Target, a putative 3-ketoacyl-ACP reductase from Bacillota (possibly a single domain of it): MLNEQVAIVTGASRGIGRQVAIQLAQSGAKVVVNYASNPSKAEEVVKAIEEFGGTAIPVQGDVSKPTEV

Starting nanobody (VHH): QVQLVESGGGSVQAGGSLRLSCAASGSISSIAFMAWFRQAPGKGREGVAVIGIGTYYADAVKGRFTISQDNAKNTLYLQMNSLKPEDTAMYYCAALLRRGSVYLLINPNDYHYWGQGTQVTVSS

Predicted structure:
């Protein structure tokens, strides 16, 4: 169980990432649904999570590029 | 290898402010997230704030603490306002390296590099 954890899933608007985001939320984690370019697909994943009582937010960004400290 | 060095801790009266700094050096291009954790006596390390893709704050500090970074100086900051005695703890800077597609942002066991910590003491 992942209660009280916060997970970010990269590429989570579709495919395997979408399924992982949903499963983490089903396990009790708050999920950040990361997407690069398609906010409406990310919002669909968030809505799906919220429909079963999970918690999620969509966040745009590209983890593959370095973030300078 | 990443080296992290905190500074800025100290003693302050309740309601006061402090700004913590964390200087990062080494292979910093591999970092996906930077975070502040804190540990009060007798307790585990708990996540305070995380920056990377957006920002995350623990509920206890929302609206009072702000995480930020200065890429030109490779420095992470935590601005702490409206401090309370329950904020008393050792504060640690931590780095989470880029790996795969799932990151647990407030699980200290997932963070790869840690600073030495800086003490914050808030008296009533």
């Amino acid at each position: 169980m992942l209660n009280e954890q916060v997970a970010i899933v990269t590429g989570a608007s579709r495919g395997i990432g979408r399924q992982v985001a949903i499963q983490l939320a089903q396990s009790g984690a708050k999920v950040v649904v990361n997407y690069a370019s398609n906010p409406s697909k990310a919002e669909e994943v968030v809505k799906a999570i919220e429909e079963f009582g999970g918690t999620a937010i969509p966040v745009q960004g590209d983890v593959s590029k370095p973030t300078e400290v | 290898q990443v080296q992290l060095v905190e500074s800025g801790g100290g003693s302050v009266q309740a309601g006061g402010s402090l700004r913590l700094s964390c200087a990062a050096s080494g292979s910093i291009s591999s970092i996906a997230f930077m975070a502040w954790f804190r540990q009060a006596p007798g307790k585990g390390r708990e996540g305070v704030a995380v920056i990377g893709i957006g920002t995350y704050y623990a509920d206890a500090v929302k609206g009072r603490f702000t995480i930020s970074q200065d890429n030109a100086k490779n420095t992470l900051y935590l601005q702490m306002n409206s401090l309370k005695p329950e904020d008393t703890a050792m504060y640690y800077c931590a780095a989470l390296l880029r790996r795969g597609s799932v990151y647990l942002l407030i699980n200290p066991n997932d963070y790869h590099y840690w600073g030495q910590g800086t003490q914050v003491t808030v008296s009533s």

The site centred on the target strand from Gln5 to Thr10, flanked by strand residue Val59 and the loop around Val63. In the starting design, CDR3 paired with this strand through backbone hydrogen bonds from binder Ser101, Tyr103 and Leu105 to target Thr10, Ile8 and Val6, respectively. Binder Phe33 and Ile53 also lay against Ile8, while binder Arg98 reached the loop.

All structures and effects on binding were computed, and none was measured. Residues were numbered sequentially along each chain, without an antibody numbering scheme. Each mutant was made from, and compared with, the best design up to that point, termed the reference. All mutations were in the binder.

Mutation of Tyr103 to Arg was predicted to diminish binding severely. The CDR3 tyrosine had hydrogen-bonded to target Ile8 through its backbone and rested against the same residue, whereas the mutant could not be placed reliably on the target. A flexible, charged side chain was presumably a poor substitute for an aromatic ring on this nonpolar surface. The starting design remained the reference.

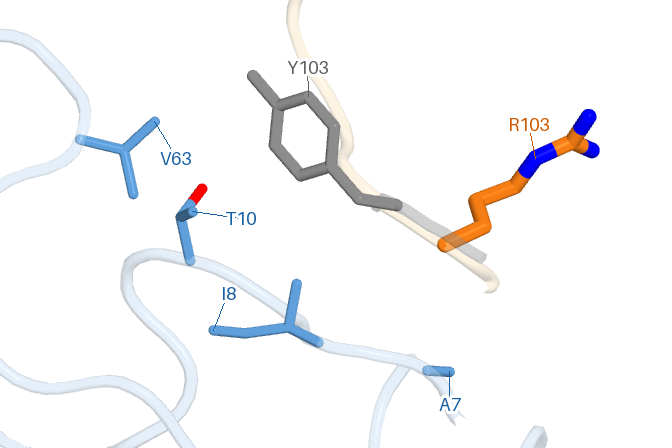
Tyr103 to Arg, superimposed on the reference pose near target Ala7, Ile8, Thr10 and Val63, with the old side chain in gray, the new one in orange and target residues in blue. Only one of the repeated predictions is pictured each time, with dashes for its possible hydrogen bonds; the text counts only contacts that most of the models share.

The combination of Ile53 to Leu, Tyr56 to Arg and Tyr103 to Glu was strongly disfavored by the calculation and was discarded. In CDR2, Ile53 had contacted target Ile8, Val59, Gly61 and Val63, and Tyr56 had covered Val6. No dependable binding mode emerged for the mutant. Placing charges where tyrosines had met the aliphatic Val6 and Ile8 was a plausible cause, although the effects of the mutations could not be separated.

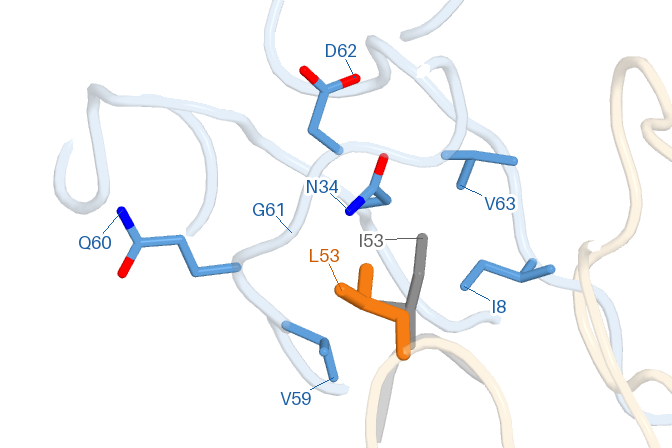
Ile53 to Leu, overlaid on the reference pose among target Ile8, Asn34, Val59, Gly61 and Val63.

With Leu105 changed to Gln, the nanobody was far less likely to bind, by the model. The leucine had formed a backbone hydrogen bond with target Val6 and nestled against Val6 and Ile8, but the mutant had no well-defined position. Glutamine retained the same backbone groups, so the likely problem was a polar amide facing hydrocarbon side chains that could not satisfy it. The leucine was kept.

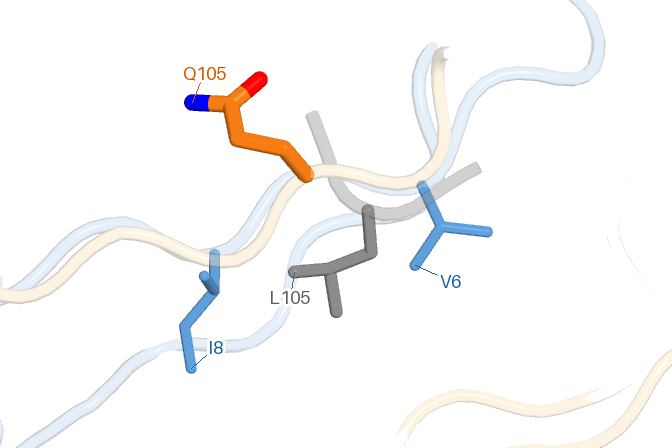
Leu105 to Gln, superimposed on the reference pose beside target Val6 and Ile8.

Mutation of Gly54 to Val was predicted to improve binding. The CDR2 glycine had made no persistent contact, whereas valine settled against target Val32 and Val59. The added side chain probably buried nonpolar surface that had gone unused, outweighing a loss of side-chain contact between binder Tyr103 and target Ile8. This mutant became the reference.

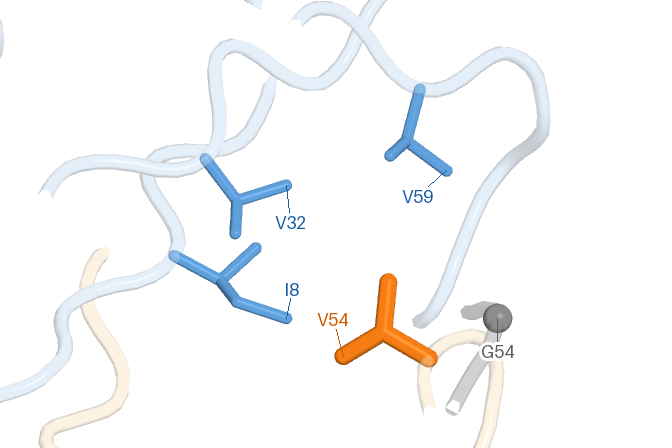
Gly54 to Val, with target Ile8, Val32 and Val59.

Replacing Ile106 with Leu left predicted binding essentially unchanged. The CDR3 isoleucine had touched target Gln5, and leucine added contact with Val6 and a backbone hydrogen bond to Gln5. Elsewhere, binder Ile53 met target Gly61 and Tyr103 regained Ile8. These additional contacts brought no evident advantage, and the mutation was not adopted at this step.

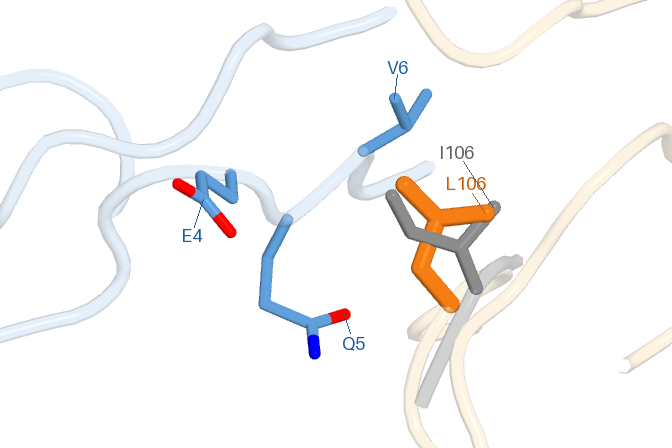
Ile106 to Leu, with target Glu4, Gln5 and Val6.

The Leu104 to Arg mutant was markedly inferior by the score and was rejected. Leucine had lain against target Ala7, in the middle of the paired strand, and with arginine the model found no convincing arrangement of the complex. The methyl group of alanine offered nothing to compensate a guanidinium charge, which may explain the result.

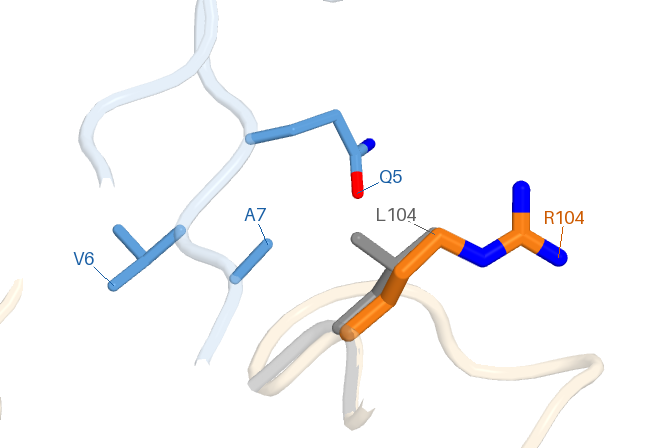
Leu104 to Arg, with target Gln5, Val6 and Ala7.

Exchanging Leu105 for Ile was predicted to boost binding. Isoleucine preserved both the backbone hydrogen bond to target Val6 and the packing against Val6 and Ile8, and binder Tyr103 recovered its contact with Ile8. Since the partners of residue 105 were unchanged, the gain may have reflected a closer fit or the preference of β-branched residues for an extended backbone. Unlike glutamine, isoleucine also kept the position nonpolar. The new reference carried Val54 and Ile105.

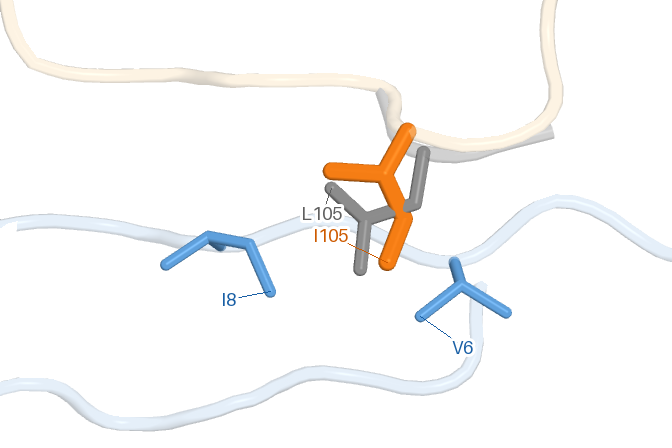
Leu105 to Ile, with target Val6 and Ile8.

The calculation was indifferent to mutation of Asp110 to Ala. Neither residue at this CDR3 position engaged the target consistently, although binder Tyr103 picked up a contact with target Thr10. The carboxylate thus appeared dispensable, and the reference was left as it was.

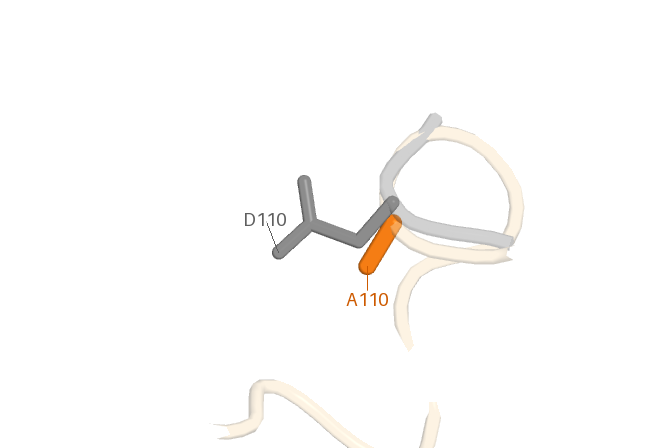
Asp110 to Ala, with no target residue near enough to be drawn.

Together, Ile53 to Val, Gly100 to Tyr and Leu104 to Met were predicted to impair binding. Valine kept the contacts of Ile53 with target Val59 and Val63 but lacked its backbone hydrogen bond to Thr67. In CDR3, Gly100 had only grazed target Thr10, and the much larger tyrosine merely brushed Thr10 and Ser64. Methionine reached Gln5 as well as Ala7. Binder Arg98 gained contact with target Pro66 and hydrogen bonds to the backbone of Val63 and Lys65, but these did not make up the deficit. The loss could not be assigned to one mutation, and the set was dropped.

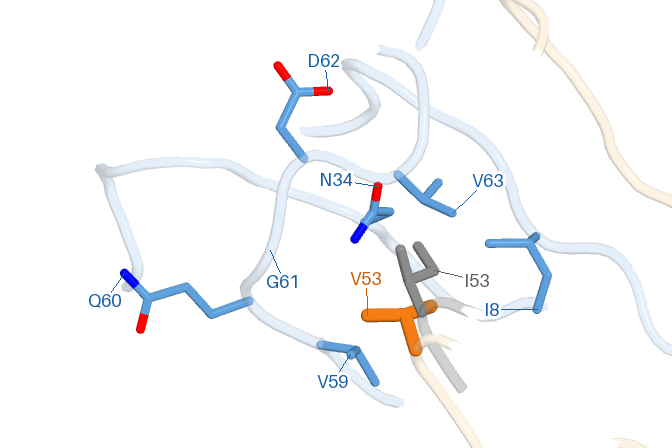
Ile53 to Val, with target Ile8, Asn34, Val59, Gly61 and Val63.

Ile106 to Leu, now in the Ile105 background, made no appreciable difference to the score. Here isoleucine contacted target Gln5 and Val6, and leucine only Val6. Neither the earlier gain of contacts nor this loss had mattered much, suggesting that either isomer suited this end of the strand. The reference did not change.

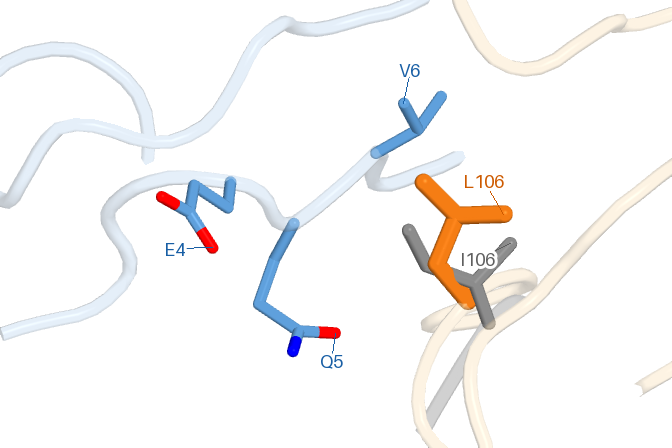
Ile106 to Leu in the Ile105 background, with target Glu4, Gln5 and Val6.

A mutant combining Ala32 to Tyr, Gly52 to Gln and Tyr103 to Met was much less likely to bind, by the model. In CDR1, tyrosine turned a marginal contact with target Val63 into a firm one. In CDR2, however, glutamine lost the backbone hydrogen bond between Gly52 and target Thr67 and found no stable partner. Met103 maintained the pairing and packing with Ile8 but no longer reached Val63. Binder Ile53 also lost Val63, and Ser101 gave up a hydrogen bond to Thr10. The disruption was too widespread to trace to a single mutation, and none was retained.

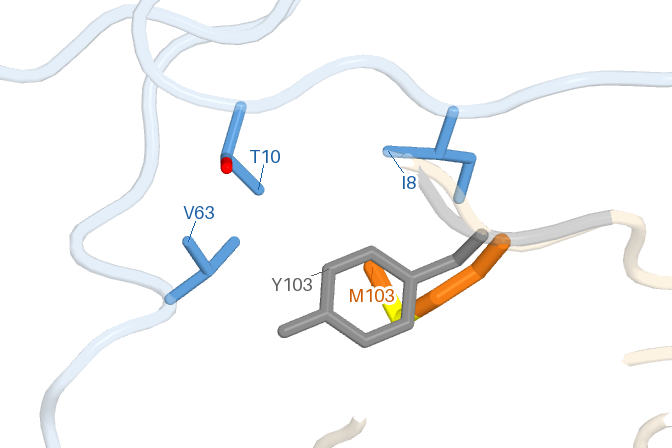
Tyr103 to Met, with target Ile8, Thr10 and Val63.

Mutation of Ile28 to Thr was neither favored nor disfavored by the calculation. The CDR1 isoleucine had no lasting contact with the target, and threonine only skimmed Glu68. The position was apparently too peripheral for the added polarity to matter, and the reference stood.

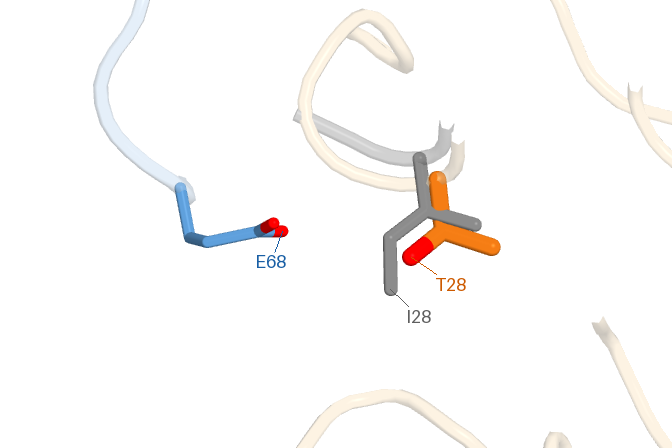
Ile28 to Thr, with target Glu68.

Changing Leu104 to Ile was predicted to diminish binding, and leucine was retained. Isoleucine still met target Ala7 and additionally touched Gln5, so the contacts did not explain the decline. Branching next to the backbone may have fitted poorly over Ala7, even though the same exchange had been favored at the adjacent position 105.

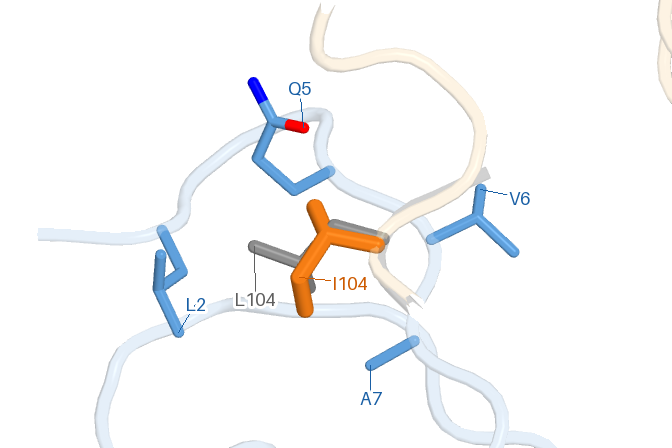
Leu104 to Ile, with target Leu2, Gln5, Val6 and Ala7.

On its own, Leu104 to Met scored about level with the reference, which was kept. Methionine extended from target Ala7 to Leu2 and Gln5, and binder Tyr103 gained contact with Thr10. Like leucine, methionine is nonpolar and unbranched at the β-carbon, which could explain why it was tolerated where arginine and isoleucine were not. By itself, it did not account for the earlier loss in the mutant that also carried Val53 and Tyr100.

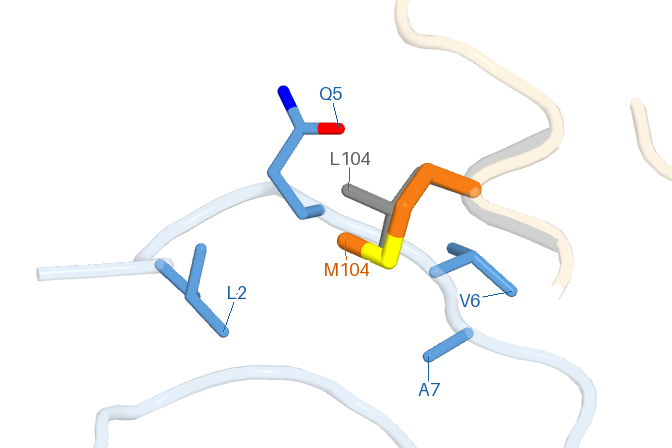
Leu104 to Met, with target Leu2, Gln5, Val6 and Ala7.

Asn107 to Thr was disfavored by the calculation. The CDR3 asparagine had made only glancing contact with target Gln5, whereas threonine hydrogen-bonded to it, and binder Tyr103 again reached Thr10. These gains left the outcome unexplained, although asparagine may have better supported the local loop conformation. The mutation was not carried forward.

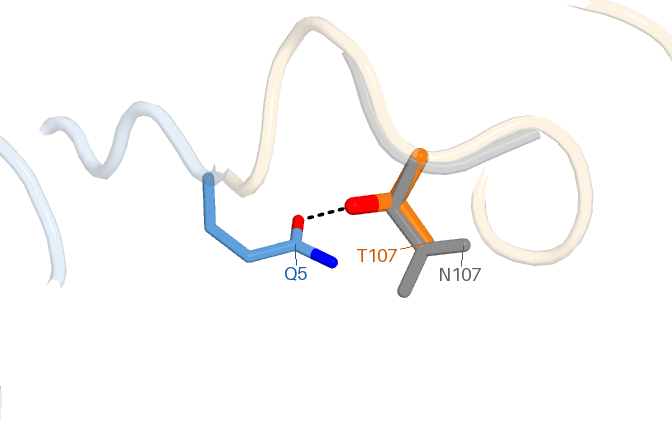
Asn107 to Thr, with target Gln5.

Introducing Ile51 to Leu, Gly100 to Ser and Leu104 to Pro at once was predicted to impair binding drastically. In the reference, Ile51 of CDR2 had no regular target partner, Gly100 lay at the fringe of Thr10, and Leu104 covered Ala7. The mutant yielded no trustworthy complex and was discarded. Proline could have distorted the extended backbone between the hydrogen-bonding residues 103 and 105, but it was not tested alone.

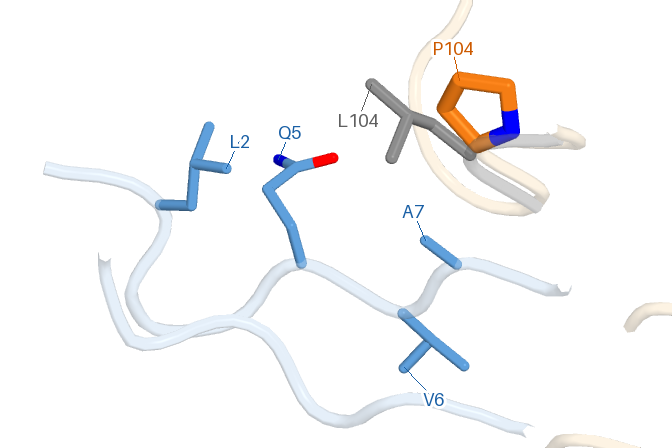
Leu104 to Pro, with target Leu2, Gln5, Val6 and Ala7.

Enlarging Val54 to Phe had little effect on predicted binding. The ring kept the contacts with target Val32 and Val59 and spread onto Ile8 and Ile57. Binder Arg98 also formed a hydrogen bond to the backbone of target Ser64, and Tyr103 touched Thr10. The patch evidently had room for an aromatic group, but valine seemed already to capture the available benefit and stayed in the reference.

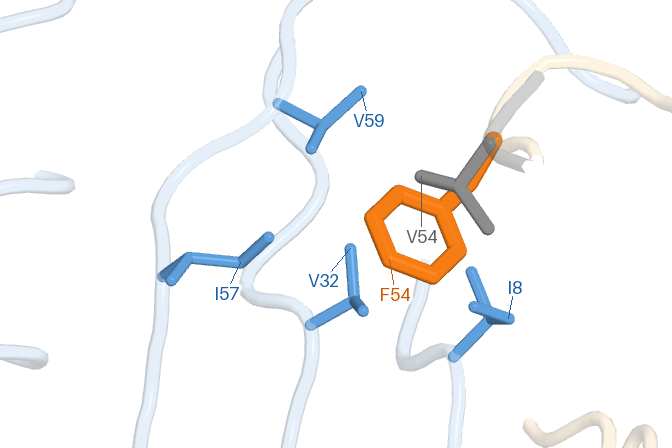
Val54 to Phe, with target Ile8, Val32, Ile57 and Val59.

The mutant carrying Arg98 to Leu, Ile106 to Leu and Asp110 to Ala was superior by the score. Arg98 had rested against target Ser64, and leucine covered both Ser64 and Val63. Leu106 contacted Val6 but not Gln5, and position 110 remained free of steady contacts. A nonpolar side chain beside Val63 offered a plausible explanation, given that the other two mutations had each been neutral alone. However, Arg98 to Leu was never isolated, so the gain could be credited only to the combination. All three mutations were adopted.

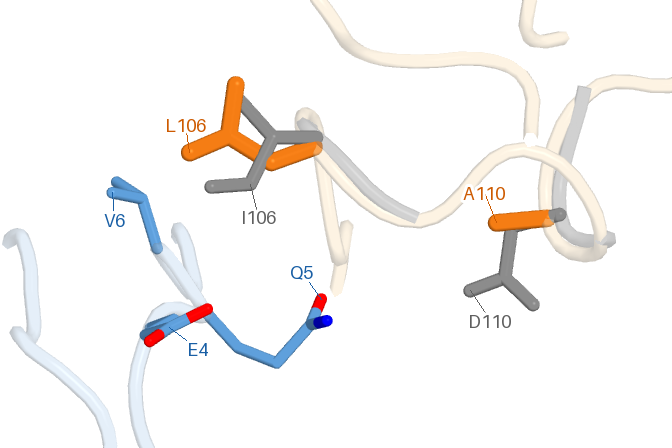
Ile106 to Leu and Asp110 to Ala, with target Glu4, Gln5 and Val6.

This mutant was the best design overall and was predicted to bind far better than the starting nanobody, with a confidently modelled interface. It carried Gly54 to Val, Arg98 to Leu, Leu105 to Ile, Ile106 to Leu and Asp110 to Ala.

Final nanobody: QVQLVESGGGSVQAGGSLRLSCAASGSISSIAFMAWFRQAPGKGREGVAVIGIVTYYADAVKGRFTISQDNAKNTLYLQMNSLKPEDTAMYYCAALLLRGSVYLILNPNAYHYWGQGTQVTVSS

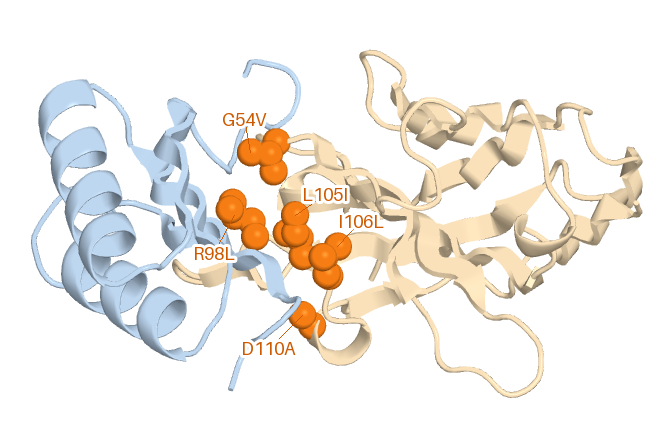
The final complex, with the target in pale blue, the binder in pale orange and side chains that differ from the starting design as orange spheres.

Overall, the predictions favored a binder whose CDR3 paired with target Val6, Ile8 and Thr10 through the backbone of residues 105, 103 and 101, and covered that strand with largely nonpolar side chains. The preferred residues were tyrosine at 103 against Ile8, Thr10 and Val63, leucine or methionine at 104 over Ala7, and isoleucine at 105 against Val6 and Ile8. Either leucine or isoleucine served at 106. Beside the strand, the model favored a hydrophobic residue at binder position 54 over target Val32 and Val59, with valine sufficient. In the final design, binder Phe33, Ile53 and Leu98 converged on target Val63, Val102 reached the helical Leu24, and framework Lys73 contacted Pro66 and hydrogen-bonded to Thr67.

The calculations argued against arginine at 103 or 104, glutamine at 105, isoleucine at 104 and threonine at 107. Proline within the paired segment was also suspect, though seen only in combination. Additional contacts or hydrogen bonds at the margin, particularly with target Gln5, did not by themselves improve predicted binding. What the model favored was an intact backbone pairing, surrounded by well-fitted hydrophobic side chains.